# Side-chain replacements in a nanobody against a Curtissbacteria peptidase domain protein

The target was the peptidase S24/S26A/S26B/S26C domain-containing protein from Candidatus Curtissbacteria.

Target sequence: MRLLPFSRFIVHEHSMIPAYKPGDHVLTFNWSLPRVGDVVVFMQQGKSFIKRIEKVENGEVFISGDNKKESAKFSPIDQKDIIGKVIFRY

Starting nanobody, numbered sequentially along the chain: EVQLVESGGGLVQPGGSLTLSCAASGFTFSDYVMAWYRQAPGKKRELVAGVLPNGNAIYMDSVKGRFTISRDNAKNSVYLQMNSLRAEDTAVYYCAAYSLSYGGPDYWGQGTLVTVSS

This is the structural model for those sequences.
């Protein structure tokens, strides 16, 4: 479980358009289990990303961007790399 | 001056109910996530529940189904309805405000004691 229950992020990428646009602020709740349909922020190699959970299988979390023009396939991520579930956009 | 003032704490029997209130002033209430935390003797302060500016709530698993958080943005107030109380709910309960602004300060109340004891 993450040390803090909430975190704030600014969206810089286009992969979640139209739901999340560059410049949007998001609040995550960091103390929940990942579920299909959740939008999450996760860390890989010192960088944060925002994506939607498509499937959860055997501790692996399968993610995608909502923006079909920029929907690159991502390798499954480890649940431990998830910072939190996006619960508010502002 | 920022104030978060809790009220409604007291002694209650197991299985009983209690409503906590928190009156907020001195900041833009709608820019904050409001939350209740609690601290039992010898334990770390822990989140109980949070309520977003739009009224949506989050709950820790230990209180889901028993507690309800709500807010009234017109009255700058947040509430915690506690039902089916148990001895392990005994704690000092703190109202807290978590800023949605990057770098913005968080605020805490002074706490209100809830004792669940037969």
């Amino acid at each position: 479980m993450r040390l803090l229950p909430f975190s704030r992020f600014i969206v810089h990428e286009h992969s979640m358009i139209p739901a999340y646009k560059p410049g949007d602020h998001v609040l995550t709740f960091n103390w929940s289990l990942p579920r299909v349909g959740d939008v999450v922020v996760f860390m890989q190699q010192g960088k944060s990303f925002i994506k939607r959970i498509e499937k959860v299988e055997n501790g692996e979390v399968f993610i995608s961007g909502d923006n079909k023009k920029e929907s690159a396939k991502f390798s499954p991520i480890d649940q431990k790399d998830i910072i939190g579930k996006v619960i508010f956009r502002y | 001056e920022v104030q978060l003032v809790e009220s409604g704490g007291g002694l209650v029997q197991p299985g009983g109910s209690l409503t906590l209130s928190c009156a907020a002033s001195g900041f833009t209430f709608s820019d904050y996530v409001m939350a209740w935390y609690r601290q039992a003797p010898g334990k770390k302060r822990e989140l109980v529940a949070g309520v977003l500016p739009n009224g949506n709530a989050i709950y820790m698993d230990s209180v889901k189904g028993r507690f309800t958080i709500s807010r009234d943005n017109a009255k700058n107030s947040v509430y915690l309805q506690m039902n089916s109380l148990r001895a392990e709910d005994t704690a000092v309960y703190y109202c807290a405000a978590y800023s949605l602004s990057y770098g913005g300060p968080d605020y805490w109340g002074q706490g209100t004691l809830v004792t669940v004891s037969s």

Every structure and every effect on binding described here was a computational prediction, and none was measured.

## Trial 1: A57T+I58V+Y98F

In the binder's CDR2, Ala57 had no steady target contact, while Ile58 lay against target Phe6 and Phe29. Tyr98 in CDR3 touched target Phe6, Arg8 and Leu27 and hydrogen-bonded to that arginine.

Predicted effect on affinity: strongly detrimental. No reliable pose emerged, so the contacts could not show which replacement was responsible. The starting nanobody remained the working design.

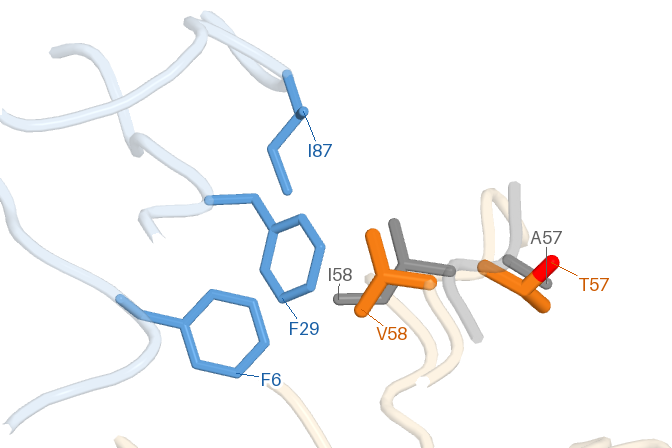
I58V and A57T near target Phe6, Phe29 and Ile87, with old side chains in gray, new ones in orange and target residues in blue. These views use one predicted model apiece and draw its polar contacts as dashes; a bond that most other predictions lack is treated as absent in the text.

## Trial 2: S99V

Ser99 in CDR3 made a backbone hydrogen bond to target Arg8.

Status of S99V: predicted affinity diminished versus the working design, so serine stayed. Valine made no steady contact, and neighboring Tyr98 lost its hold on target Arg8 and Leu27. The branched side chain probably altered the loop's shape, which can matter even where a residue binds through its backbone.

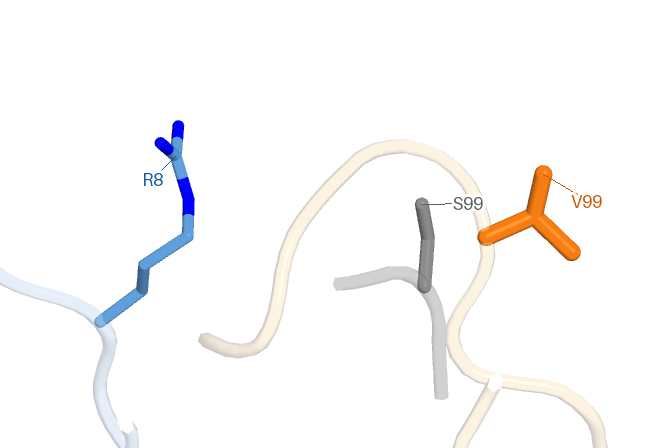
S99V beside target Arg8.

## Trial 3: S101N+Y102P+G103S

These three consecutive CDR3 residues each only grazed target Arg8.

The replacements left the nanobody a stronger predicted binder, and all three entered the working design. Asn101 hydrogen-bonded to target Arg8, Pro102 settled against Phe6 and Leu27, and Ser103 brushed Leu4. Framework Lys64 also came near target Arg35, a pairing of like charges. Proline may have stiffened the loop while covering hydrophobic surface, but its contribution could not be separated from the others.

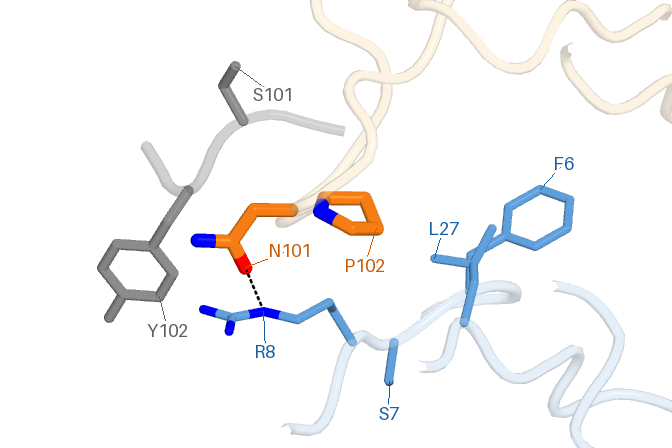
Y102P and S101N with target Phe6, Ser7, Arg8 and Leu27, the earlier binder superposed on the variant's pose.

## Trial 4: Y98S+L100Q

Binder Tyr98 now rested on target Pro5 and Phe6. Leu100, also in CDR3, lay against target Phe88 and Tyr90, with a backbone hydrogen bond to the latter.

The pair was evaluated for its effect on binding, and the computed call was strongly unfavorable, so it was dropped. The pose shifted, with Ser98 only skimming its old partners and Gln100 moving to target Phe6 and Leu27. Binder Tyr37 gained a hydrogen bond to the backbone of target Leu3, but binder Leu47, Leu52 and Pro53 lost contact with target Phe29, Ile87 and Phe88, respectively. The two polar side chains were probably poor substitutes on such a hydrophobic surface.

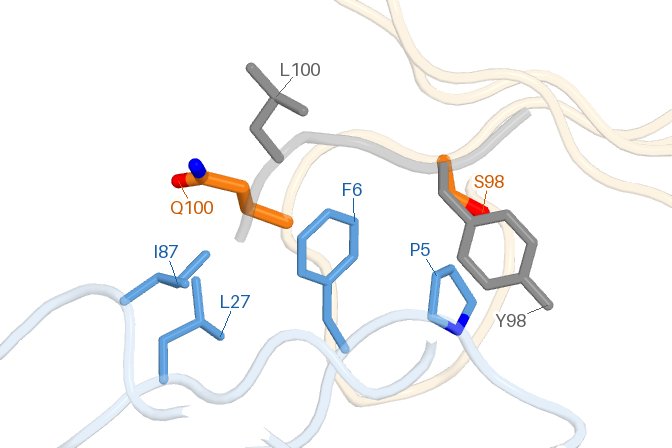
L100Q and Y98S with target Pro5, Phe6, Leu27 and Ile87, the earlier binder superposed on the variant's pose.

## Trial 5: N101S+P102L

Binder Asn101 hydrogen-bonded to target Arg8, and Pro102 covered target Phe6 and Leu27.

The way I read the prediction, this pair was a loss for binding, and it was not kept. Ser101 made a backbone hydrogen bond to Arg8, while Leu102 lay against target Arg8 and Ile10. Binder Lys64 no longer sat near target Arg35, but any relief from repulsion was apparently outweighed, perhaps because position 102 had left its hydrophobic patch.

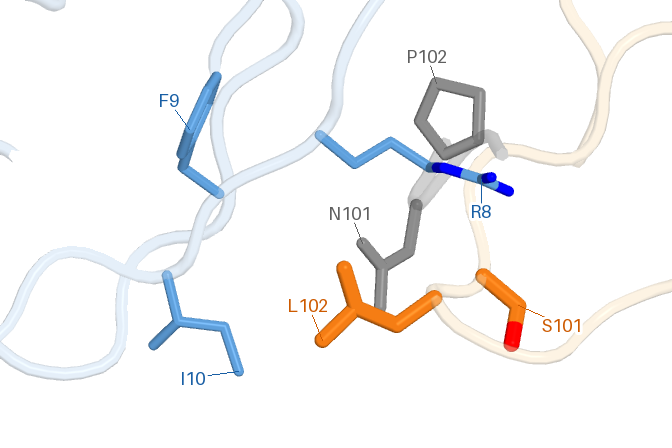
P102L and N101S with target Arg8, Phe9 and Ile10, the earlier binder superposed on the variant's pose.

## Trial 6: P53K+P102Y

Pro53 in CDR2 touched target Phe88, and Pro102 in CDR3 sat on target Phe6 and Leu27.

Expected effect on affinity: strongly detrimental, so both prolines stayed. The variant could not be placed with confidence. Removing a rigid residue from each loop may have loosened the binding surface, though neither replacement was tested alone.

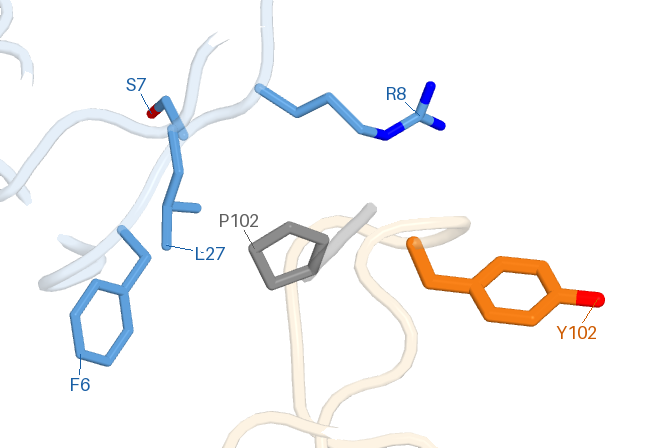
P102Y near target Phe6, Ser7, Arg8 and Leu27.

## Trial 7: I58F

Binder Ile58 nestled among target Phe6, Phe29 and Ile87.

Status of I58F: predicted affinity greatly diminished, and isoleucine was retained. There was no dependable pose to inspect. Since phenylalanine is also hydrophobic, the likely problem was shape, with a broad ring replacing a compact, branched side chain.

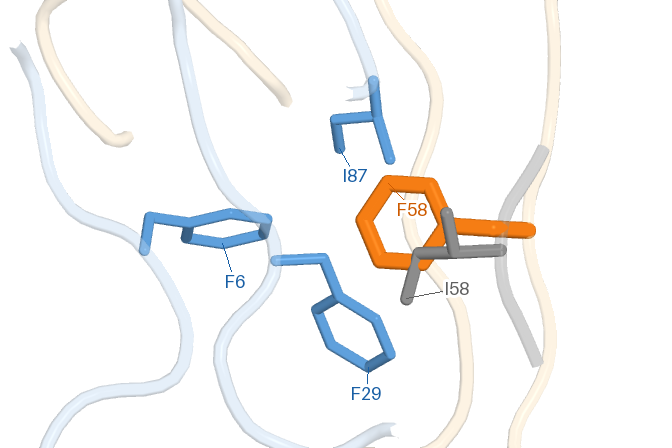
I58F among target Phe6, Phe29 and Ile87.

## Trial 8: L100Y

Binder Leu100 leaned on target Phe88 and Tyr90 and made a backbone hydrogen bond to Tyr90.

L100Y left the nanobody a far weaker binder in the prediction and was discarded. No convincing pose was found. My inference is that leucine fitted against the two target rings in a way that a longer, flatter side chain could not reproduce.

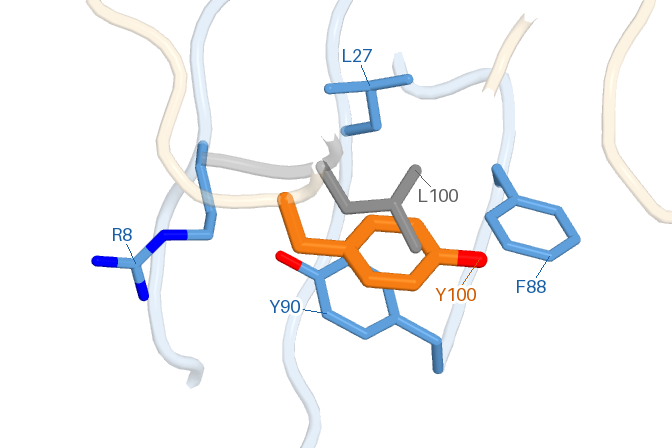
L100Y near target Arg8, Leu27, Phe88 and Tyr90.

## Trial 9: I58M+Y98I

Both binder residues touched target Phe6, with Ile58 also reaching Phe29 and Ile87, and Tyr98 reaching Pro5.

The computed call on binding was strongly unfavorable, and the working design stood. Without a trustworthy pose, the cause stayed open. Both new residues were hydrophobic, which again suggested that greasiness alone was not enough around Phe6.

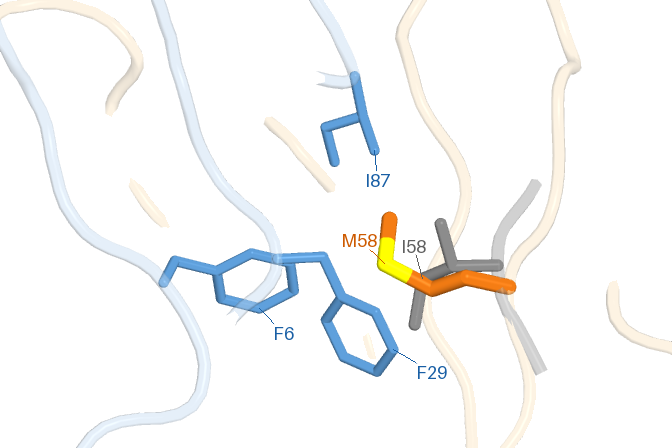
I58M beside target Phe6, Phe29 and Ile87.

## Trial 10: Y98L+P102L

In CDR3, Tyr98 met target Pro5 and Phe6, while Pro102 met Phe6 and Leu27.

As I saw it, the pair was a large predicted loss for binding, and neither leucine was carried forward. The binder's placement became uncertain. The loop had given up both an aromatic ring and a backbone constraint, and either could have mattered.

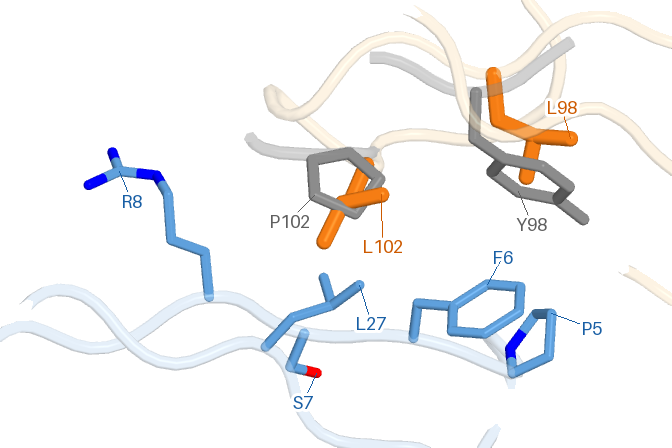
P102L and Y98L with target Pro5, Phe6, Ser7, Arg8 and Leu27.

## Trial 11: L52A

Leu52 in CDR2 rested against target Ile87 and Phe88.

Predicted effect on affinity: beneficial, and L52A joined the working design. Alanine kept the Phe88 contact and gave up Ile87, while binder Asn56 gained a hydrogen bond to the backbone of Ile87. Trimming the side chain probably let CDR2 settle more closely against that target strand.

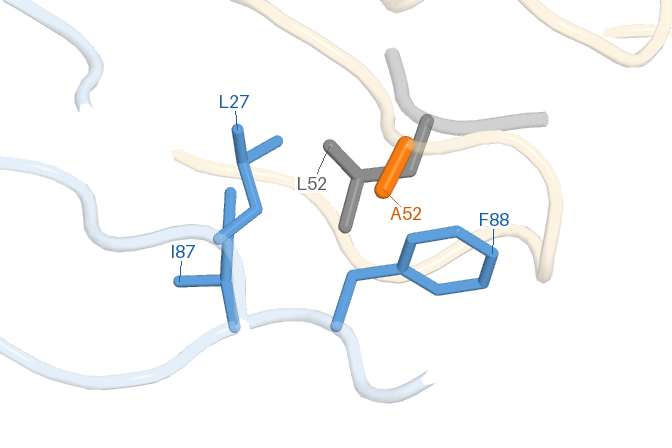
L52A near target Leu27, Ile87 and Phe88.

## Trial 12: A52P+Y98D+P102R

Binder Ala52 touched target Phe88, while Tyr98 and Pro102 together covered target Pro5, Phe6 and Leu27.

Status of this set: modelled affinity fell far below that of the working design, which was unchanged. No pose was reliable enough to explain why. Charged residues are costly to bury on hydrophobic surface, and proline might also have distorted CDR2.

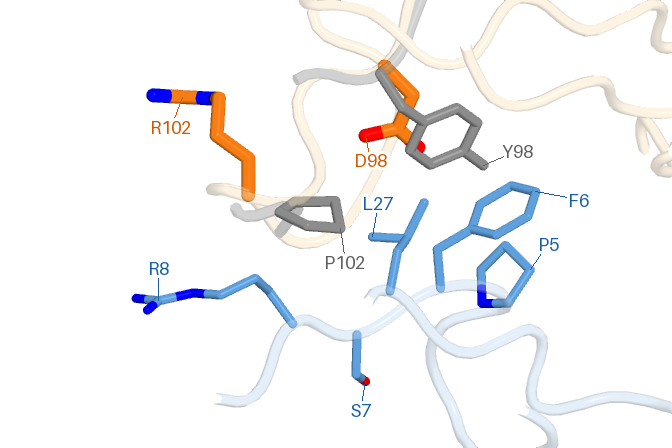
P102R and Y98D with target Pro5, Phe6, Ser7, Arg8 and Leu27, the variant superposed on the earlier design's pose.

## Trial 13: N56R+I58V

Binder Asn56 hydrogen-bonded to the backbone of target Ile87, and Ile58 contacted target Phe6, Phe29 and Ile87.

The pair left the nanobody a stronger predicted binder and was adopted. Val58 kept all of isoleucine's partners. Arg56 traded the hydrogen bond for packing against Ile87, despite lying near the positive charge of target Lys85. That packing may have helped, but the contacts did not clearly explain the gain or assign it to one replacement. I58V had also appeared in trial 1, so that loss probably depended on the accompanying replacements or the earlier background.

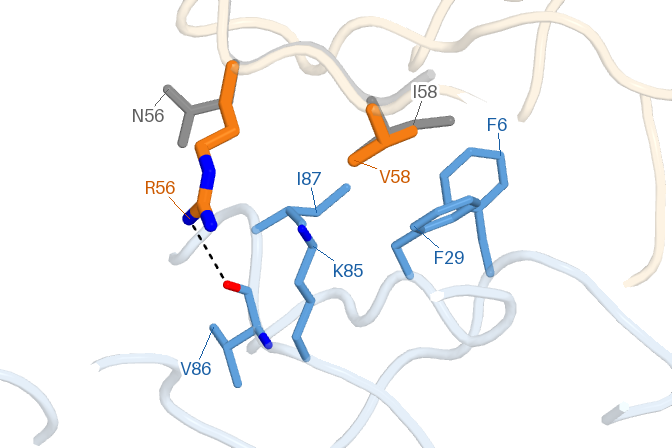
I58V and N56R with target Phe6, Phe29, Lys85, Val86 and Ile87.

## Trial 14: R56Y+Y98W+L100W

Binder Arg56 lay on target Ile87 near Lys85. Tyr98 covered target Pro5 and Phe6, and Leu100 held target Phe88 and Tyr90.

The set was evaluated for binding, and the computed call was unfavorable, so it was set aside. In a shifted pose, Tyr56 kept Ile87 and hydrogen-bonded to Lys85. Trp98 spread over target Phe6, Ser7, Arg8 and Leu27, and Trp100 moved to Arg8, Ile10 and His25. Binder Val33 gained target Leu27, binder Leu47 exchanged Phe29 for Pro5, and binder Val58 lost Ile87. Both like-charge pairings disappeared, yet this and the new contacts apparently did not make up for the original packing.

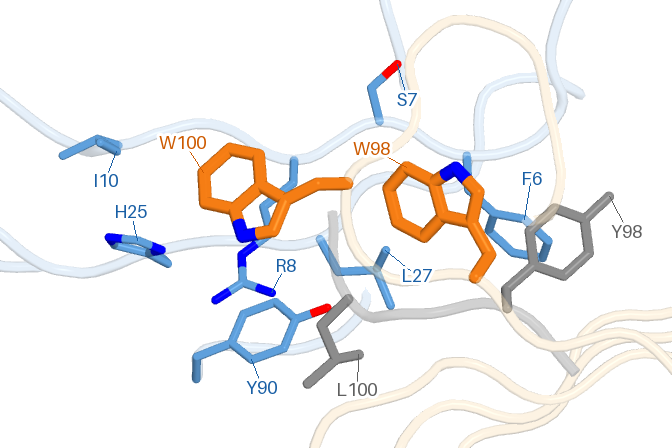
Y98W and L100W with target Phe6, Ser7, Arg8, Ile10, His25, Leu27 and Tyr90.

## Trial 15: Y98M

Binder Tyr98 sat against target Pro5 and Phe6.

To my eye, Y98M was a predicted loss for binding, and tyrosine stayed. Methionine touched only Phe6, although binder Leu47 picked up Pro5 and binder Asn101 added packing against target Arg8. Tyrosine's particular size and flat shape probably suited this spot better than a flexible chain.

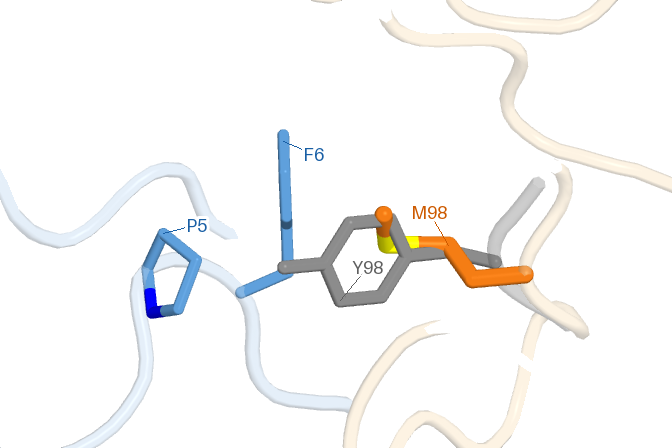
Y98M beside target Pro5 and Phe6.

## Trial 16: V33T+V58Y+P102T

Val33 in CDR1 touched target Phe6. So did binder Val58, which also met Phe29 and Ile87, and binder Pro102, which also met Leu27.

Computed effect on affinity: strongly detrimental, and none of the three was kept. No credible pose emerged. A ring at position 58 echoed I58F, but the two threonines also added polarity around Phe6, so the cause could not be isolated.

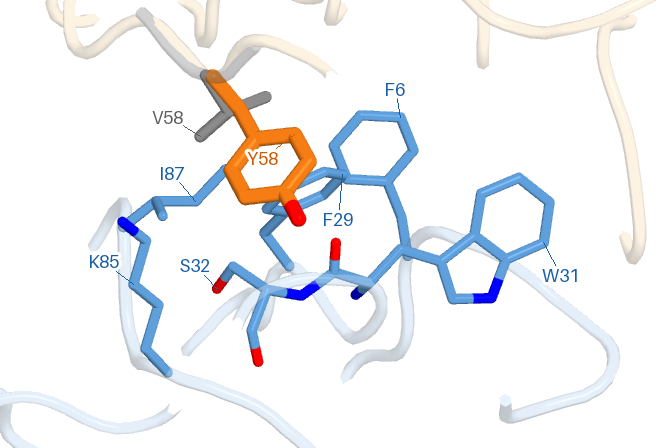
V58Y with target Phe6, Phe29, Trp31, Ser32, Lys85 and Ile87, the variant superposed on the earlier design's pose.

## The final design: L52A+N56R+I58V+S101N+Y102P+G103S

The best design overall came from trial 13 and included the replacements from trials 3 and 11. It was predicted to bind far better than the starting nanobody, with a confidently modelled interface.

Final sequence: EVQLVESGGGLVQPGGSLTLSCAASGFTFSDYVMAWYRQAPGKKRELVAGVAPNGRAVYMDSVKGRFTISRDNAKNSVYLQMNSLRAEDTAVYYCAAYSLNPSGPDYWGQGTLVTVSS

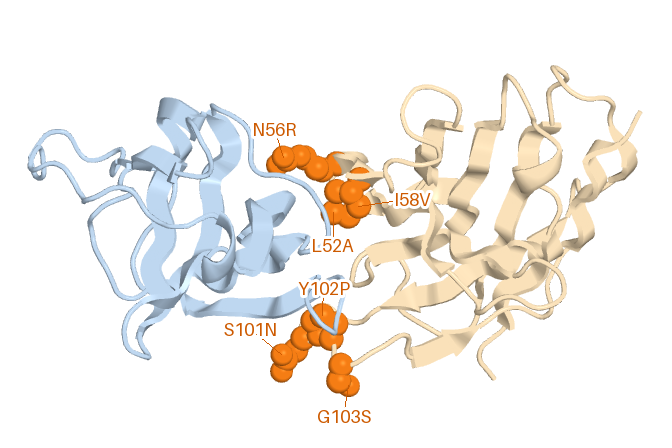
The whole final complex, with the target in pale blue, the binder in pale orange and side chains that differ from the start as orange spheres.

## What this target wants from a binder

The predictions favored closely fitted hydrophobic cover around target Phe6, supplied by binder Val33, Val58, Tyr98 and Pro102. Position 58 suited a compact, branched residue, either valine or isoleucine. Every variant that replaced Tyr98 or Pro102 fared worse, though most carried other replacements too. Alongside this cluster, framework Leu47 covered target Phe29 and shared Trp31 with Met60.

Around target Ile87, Phe88 and Tyr90, the favored binder had leucine at 100 and a small alanine at 52, supported by Pro53, Asn54 and Arg56. Near target Arg8, it had serine rather than valine at 99 and a hydrogen-bonding asparagine at 101.

The predictions argued against aromatic rings at 58 or 100 and, less directly, against small polar or charged residues facing target Phe6. They tolerated nearby like charges at target Lys85 and Arg35, and preserving the fit of the hydrophobic contacts seemed to matter more than adding new ones.